Biochemist: The target is a plasmid stabilization protein from Nitrospirota, and the binder is a nanobody of 119 residues.

Target sequence: MLKLKLEKSFVRKISKIIKHSSAIEDKLSKTFNLLQQDPFNPLLKTHPLAGFLKGLYSCSLTHNIRIVFKLNNDIVHLVNIGTHDEVYKKIL

Starting nanobody: QVQLVESGGGMVQPGGSLRLSCAASGFTLSNASMSWVRRAPGKGPEWVSYIFPNTNVKLYADSVKGRFTISRDNAKNTLYLQMNSLKPEDTALYYCARRKSSTSPQDYWGQGTQVTVSS

Co-folded model of the target and the binder:
């Protein structure tokens, strides 16, 4: 099982999201479990990012919400979450 | 017959520590979305901490981050809140809650346990 590390910005974003949707909370729980087992599980639809996001990966939470993460050895670093436009347009 | 029973509250001086317990029955705690919520005098409910089911993923309100730790003991089916460096503003009735989810048709709450921080 891989270890998850949630970056500060990721924590702030999911705290706001789960206050308003139990459905998103359930999907987060399932997605966290899949990421810990295998970040490349087909259900996650993981793909590498390009350009200035090179070295990061994106996986699917819902049809319109993605999670951005980085892999370091045994640790999955959760960096960002949001719509396609939100995660690709803004960094930092 | 879902039941949540909080305990471990009490009076403590600023800077002190308390550990709250929430004994769960009628469901497997590790499979549930669990949280601590507090209600200070004259204020509405404020979520304090959250733990995701089947992972070690935890969330904290900014006001308690670094001071409070949520955890669970699956063998005892019990949720904990370790509270360190307590402040007068932490004074509240603390509730253990199971959140509504795909596996829980409604929110469930305990009776609450009182925490009072005063000099």
């Amino acid at each position: 099982m891989l270890k998850l590390k949630l970056e500060k910005s990721f924590v702030r974003k999911i705290s706001k999201i789960i206050k308003h949707s139990s459905a998103i909370e359930d999907k987060l729980s399932k997605t966290f479990n899949l990421l810990q087992q295998d970040p490349f599980n087909p259900l996650l639809k993981t793909h590498p990012l390009a350009g200035f996001l090179k070295g990061l990966y994106s996986c699917s939470l819902t049809h319109n919400i993605r999670i951005v993460f980085k892999l370091n050895n045994d640790i999955v670093h959760l960096v960002n979450i949001g719509t396609h436009d939100e995660v690709y347009k803004k960094i930092l | 017959q879902v039941q949540l029973v909080e305990s471990g509250g009490g009076m403590v001086q600023p800077g002190g520590s308390l550990r709250l317990s929430c004994a769960a029955s009628g469901f497997t705690l590790s499979n549930a979305s669990m949280s601590w919520v507090r209600r200070a005098p004259g204020k509405g409910p404020e979520w304090v901490s959250y733990i995701f089911p089947n992972t070690n993923v935890k969330l904290y309100a900014d006001s308690v981050k670094g001071r409070f730790t949520i955890s669970r003991d699956n063998a005892k089916n019990t949720l904990y809140l370790q509270m360190n460096s307590l402040k007068p503003e932490d004074t509240a009735l603390y509730y253990c809650a199971r959140r509504k989810s795909s596996t829980s048709p409604q929110d469930y709450w305990g009776q609450g346990t009182q925490v009072t921080v005063s000099s």

Where do they meet?

Structural biologist: On a mostly helical surface of the target. All structures and binding outcomes here are computed predictions, not measurements. Numbering runs sequentially along each chain, without an antibody scheme.

The target offers a hydrophobic patch, including L6, V11, I14, I18, L28 and F32, beside the acidic E25 and D26. The nanobody's CDR2 covers the patch, while CDR3 reaches both acids. Each round tests a replacement against the reference, the best design so far.

Biochemist: What happens with P53->K, in CDR2?

Structural biologist: Computed binding stays about level, so the reference is unchanged. Proline rests against target S29, whereas lysine forms a salt bridge with target D26. Packing also shifts around binder Y50 and F52, which may offset the new charge pair.

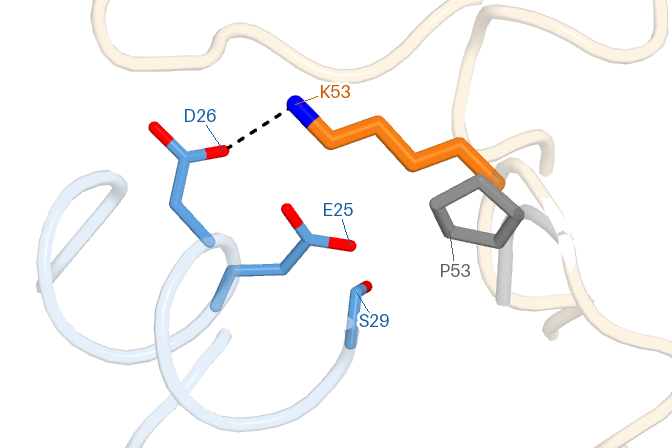
P53->K near target E25, D26 and S29, with the old side chain gray, the new one orange and target residues blue. Each close-up shows one of several predicted models, with close polar atoms joined by dashes; only those that persist from model to model count as bonds in the text.

Biochemist: And Y50->M, in the same loop?

Structural biologist: It is predicted to bind better and becomes the reference. Tyrosine lies against target I18 and E25 and hydrogen-bonds to E25. Methionine keeps only the packing with E25, while binder L59 gains contact with target I18. A slimmer, flexible side chain may let the surfaces settle together, outweighing the lost hydrogen bond.

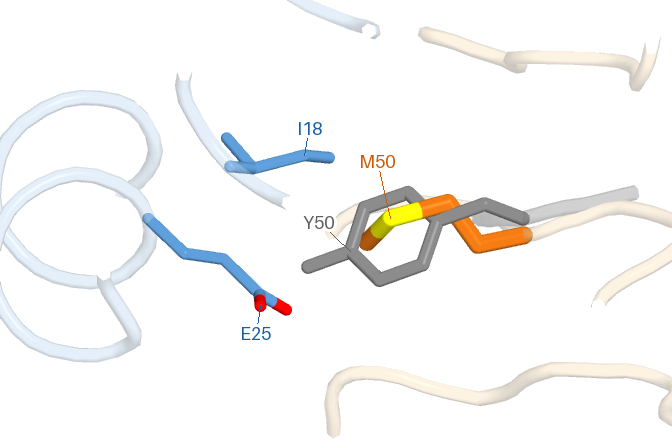
Y50->M beside target I18 and E25.

Biochemist: With M50 in place, what does T55->F do in CDR2?

Structural biologist: Computed binding drops sharply. Threonine sits against target Q36, but the variant cannot be placed reliably, so its contacts are unknown. The ring may simply be too large.

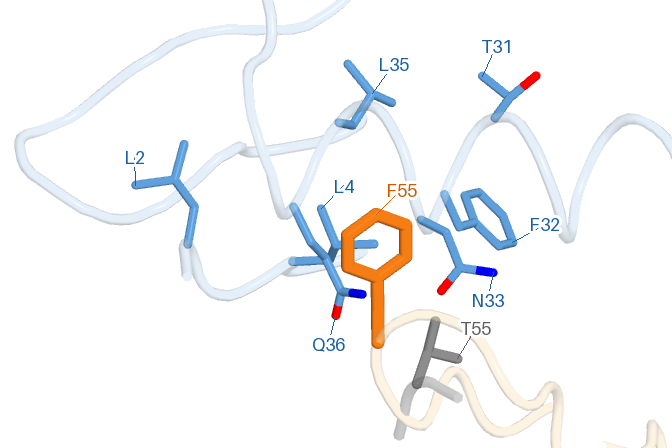
T55->F overlaid on the reference pose, near target L4, F32, N33 and Q36.

Biochemist: What about T55->R?

Structural biologist: That is also predicted to bind far worse, with no dependable bound arrangement. Arginine is flexible and polar, but its length and charge may be hard to accommodate where threonine meets target Q36.

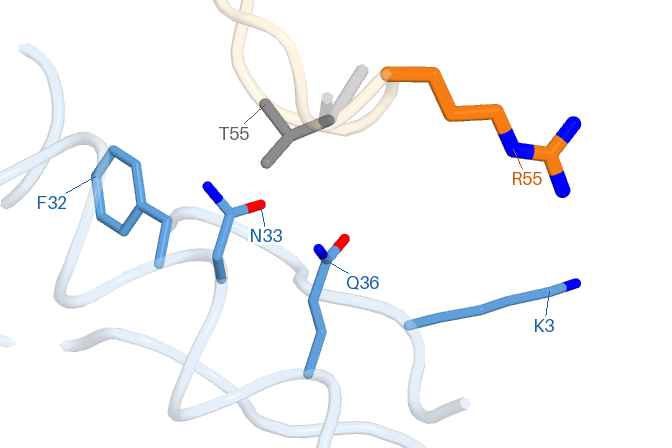
T55->R overlaid on the reference pose, near target K3, F32, N33 and Q36.

Biochemist: How does S102->Y fare, in CDR3?

Structural biologist: Predicted binding falls steeply. Serine's backbone hydrogen-bonds to target D26, and the variant's position is uncertain. Tyrosine has the same backbone atoms, but its bulk could keep the loop from approaching the acid.

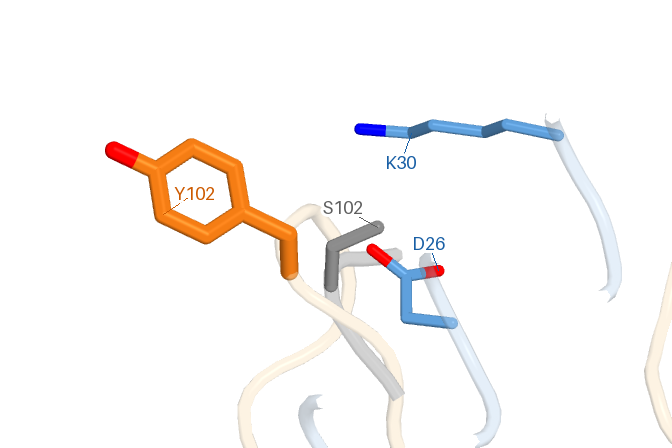
S102->Y with target D26 and K30.

Biochemist: And L59->S, in CDR2?

Structural biologist: It is predicted to bind much worse. Leucine covers target I14 and I18, while serine yields no trustworthy complex. A short, polar side chain is probably a poor partner for those hydrophobic residues.

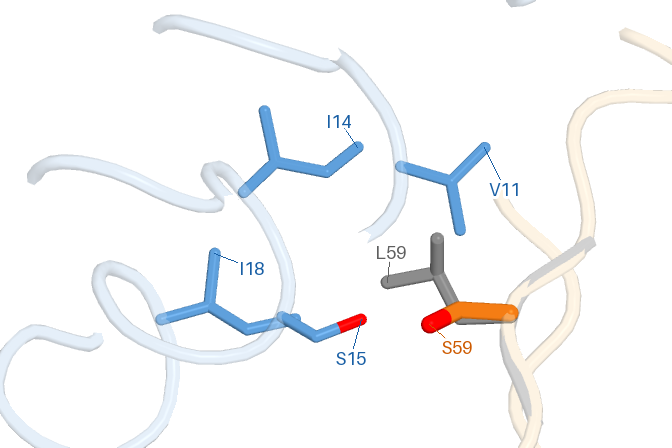
L59->S overlaid on the reference pose, near target V11, I14, S15 and I18.

Biochemist: What comes of F52->H, also in CDR2?

Structural biologist: A large loss in computed binding. Phenylalanine nestles against target L28, S29 and F32, and with histidine the nanobody has no clear placement. Histidine is aromatic too, but smaller and more polar, which suggests that a ring alone is insufficient.

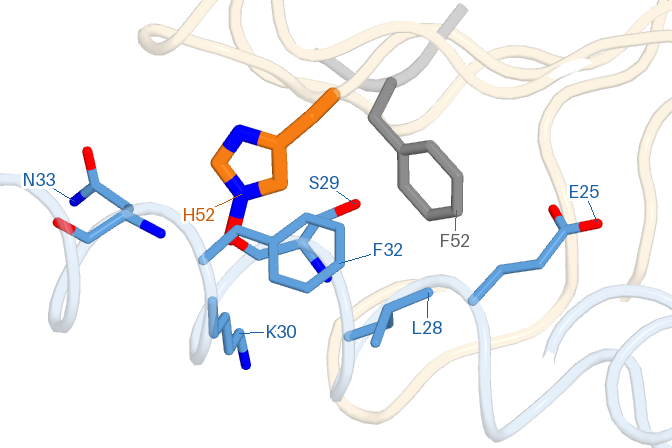
F52->H among target E25, L28, S29 and F32.

Biochemist: What does P53->N do?

Structural biologist: Computed binding goes down. Asparagine turns proline's packing against target S29 into a hydrogen bond. However, binder S33 loses its hydrogen bond to target E25, and binder L59 loses contact with target I18. The new bond apparently does not cover those losses.

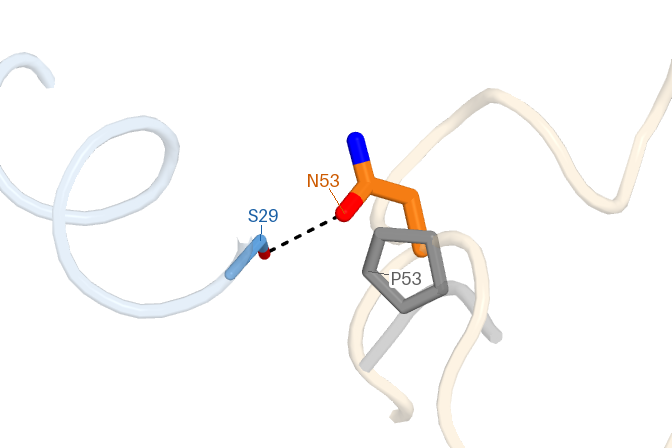
P53->N beside target S29.

Biochemist: And M50->D?

Structural biologist: Predicted binding is essentially unchanged, and methionine stays. Where methionine touches target E25, aspartate brings a like charge close. Binder S33 loses its bond to that acid, and binder T55 leaves target Q36. In exchange, the nanobody's framework W47 meets target S15 and I18, and its F52 meets target E25. These gains may balance the repulsion. Since two such different residues tie, removing tyrosine's bulk may be what matters here.

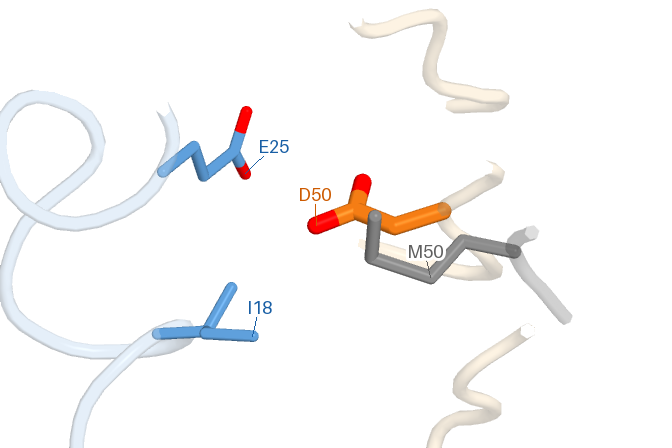
M50->D beside target I18 and E25.

Biochemist: What about R99->N, in CDR3?

Structural biologist: The variant is predicted to bind far worse. Arginine lies along target E25 and forms a salt bridge with it. Asparagine gives no reliable bound structure, and it presumably lacks both the reach and the charge for that role.

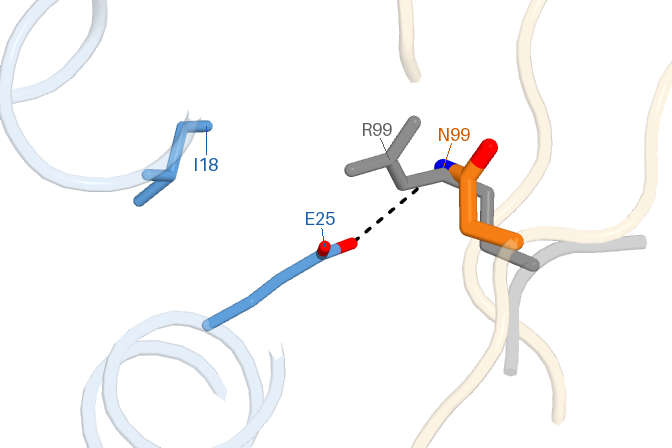
R99->N with target I18 and E25.

Biochemist: How does T55->L compare with the reference?

Structural biologist: Computed binding goes down a long way. Threonine's contact with target Q36 gives way to a complex too uncertain to interpret. Leucine is smaller than phenylalanine or arginine, yet it extends farther than threonine and may still overfill the space.

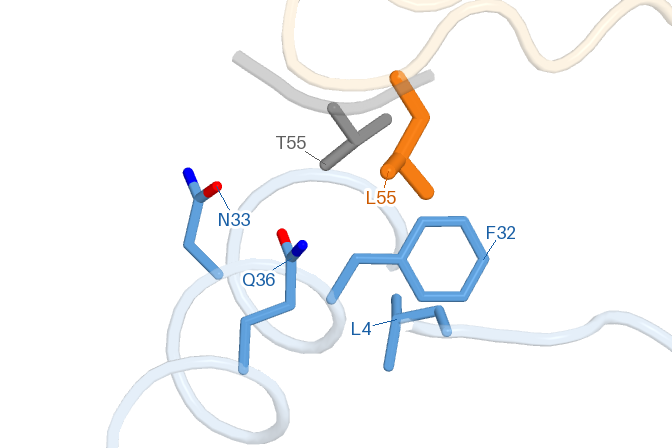
T55->L near target L4, F32, N33 and Q36.

Biochemist: And P53->K, this time alongside M50?

Structural biologist: Now it is predicted to bind better, and K53 joins M50 in the reference. Lysine retains proline's contact with target S29 and adds packing and a salt bridge with target D26. Binder F52 gains target E25, though binder T55 and L59 lose target Q36 and I18, respectively. Only position 50 differs from the first round, so a neutral replacement can become useful once a neighbour changes.

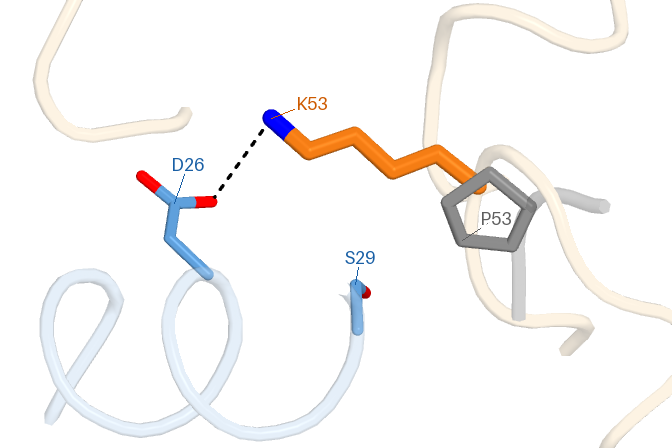
P53->K beside target D26 and S29.

Biochemist: From that reference, what does F52->V do?

Structural biologist: It sharply lowers predicted binding. Phenylalanine now spans target E25, L28, S29 and F32, while the valine variant has no convincing placement. Valine is hydrophobic but probably too short to cover that surface.

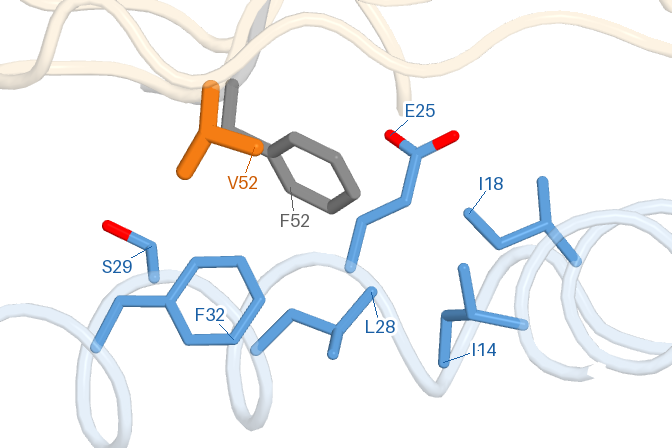
F52->V among target I14, I18, E25, L28, S29 and F32.

Biochemist: And T55->V?

Structural biologist: Computed binding goes up, and V55 is carried forward. In the current reference, threonine touches target N33. Valine contacts both N33 and F32 on the target, although binder K53 slips off target S29. Valine keeps threonine's compact, beta-branched shape with a methyl in place of the hydroxyl. That plausibly adds hydrophobic contact without the bulk of leucine, phenylalanine or arginine.

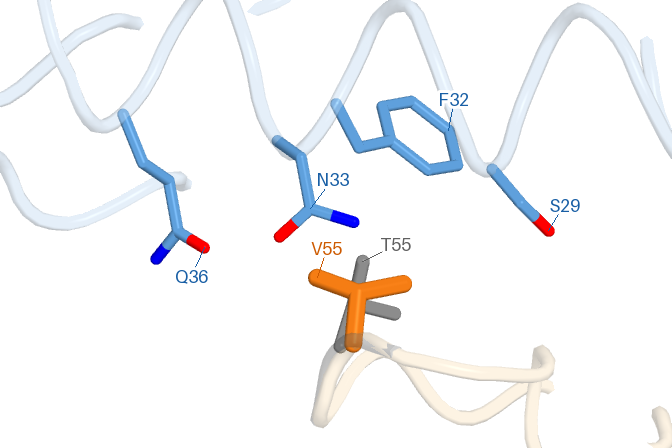
T55->V near target S29, F32, N33 and Q36.

Biochemist: What happens with F52->R?

Structural biologist: It is predicted to bind much worse. No credible arrangement replaces the ring's contacts with target E25, L28, S29 and F32. Despite the nearby acids, this spot seems to need a broad nonpolar side chain, which also fits the histidine and valine results.

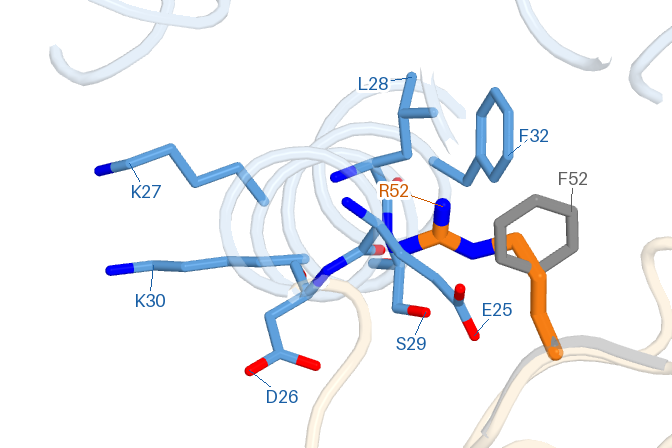
F52->R overlaid on the reference pose, near target E25, D26, L28, S29 and F32.

Biochemist: What about S101->T, in CDR3?

Structural biologist: Predicted binding declines. Both residues only graze target S22 and D26, but neighbouring binder S102 loses its backbone hydrogen bond to D26. The added methyl may nudge the loop out of position.

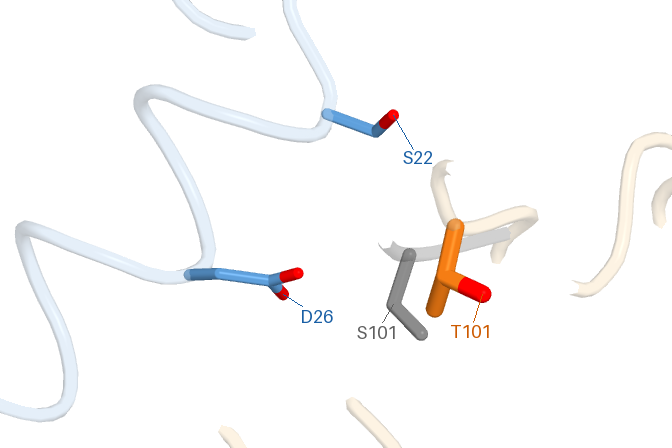
S101->T with target S22 and D26.

Biochemist: And S101->R?

Structural biologist: This too is predicted to bind worse. Like serine, arginine merely brushes target S22 and D26, forming no salt bridge, and binder S102 again loses its backbone bond. Serine's small size may help the loop keep its shape.

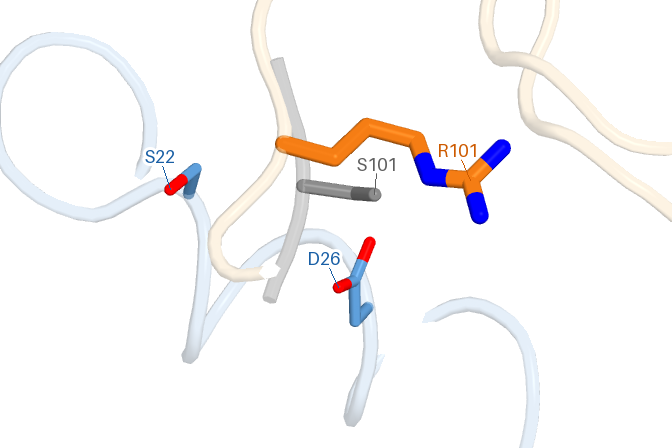
S101->R with target S22 and D26.

Biochemist: How does K100->Y fare, in the same loop?

Structural biologist: Computed binding falls a long way. Lysine has a glancing contact with target S22, and tyrosine skims target S22 and E25. Binder R99 gains a hydrogen bond to the backbone of target I18, but binder S102 loses its backbone bond to target D26. The loop may shift, though these contacts do not explain the size of the drop.

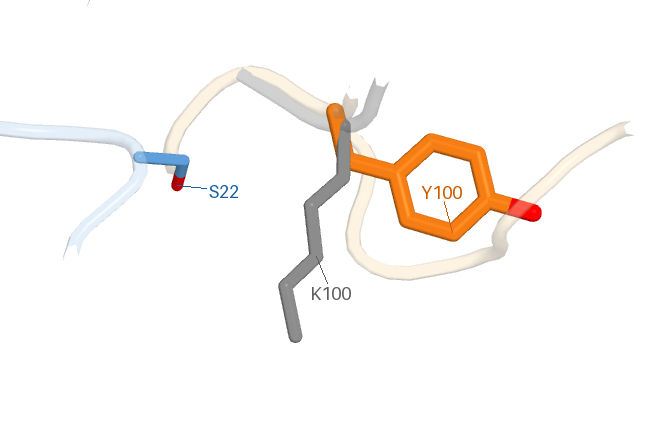
K100->Y beside target S22.

Biochemist: Which design comes out best overall?

Structural biologist: The one carrying Y50->M, P53->K and T55->V, all in CDR2. It is predicted to bind far better than the start, and its interface is modelled with confidence.

Final nanobody: QVQLVESGGGMVQPGGSLRLSCAASGFTLSNASMSWVRRAPGKGPEWVSMIFKNVNVKLYADSVKGRFTISRDNAKNTLYLQMNSLKPEDTALYYCARRKSSTSPQDYWGQGTQVTVSS

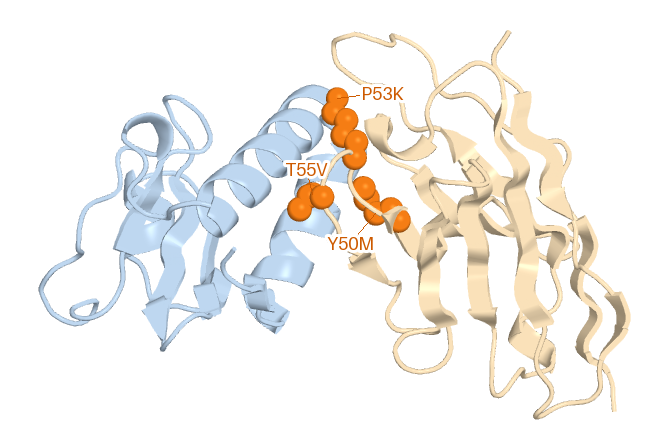
The whole final complex, with the target pale blue, the nanobody pale orange and its changed side chains M50, K53 and V55 as orange spheres.

Biochemist: So what does this target want from a binder?

Structural biologist: The predictions favor a closely fitted hydrophobic surface with positive charges beside it. Binder F52 supplies a large nonpolar ring against target L28 and F32, and binder L59 covers target V11 and I14. Binder V57, never varied, meets target L6 and F32. Binder position 55 favors a small, beta-branched residue, with valine the best tried, and position 50 favors something less bulky than tyrosine.

For the acids, the predictions favor binder R99 paired with target E25 and, with M50 present, binder K53 paired with target D26. Binder S33 and S102 add hydrogen bonds to the same acids.

On the binder, they disfavor larger residues at 55, smaller or charged ones at 52, a small polar one at 59 and loss of the arginine at 99. They also argue against added bulk at 100 to 102, where even side chains that hardly reach the target seem to help hold the backbone against its D26.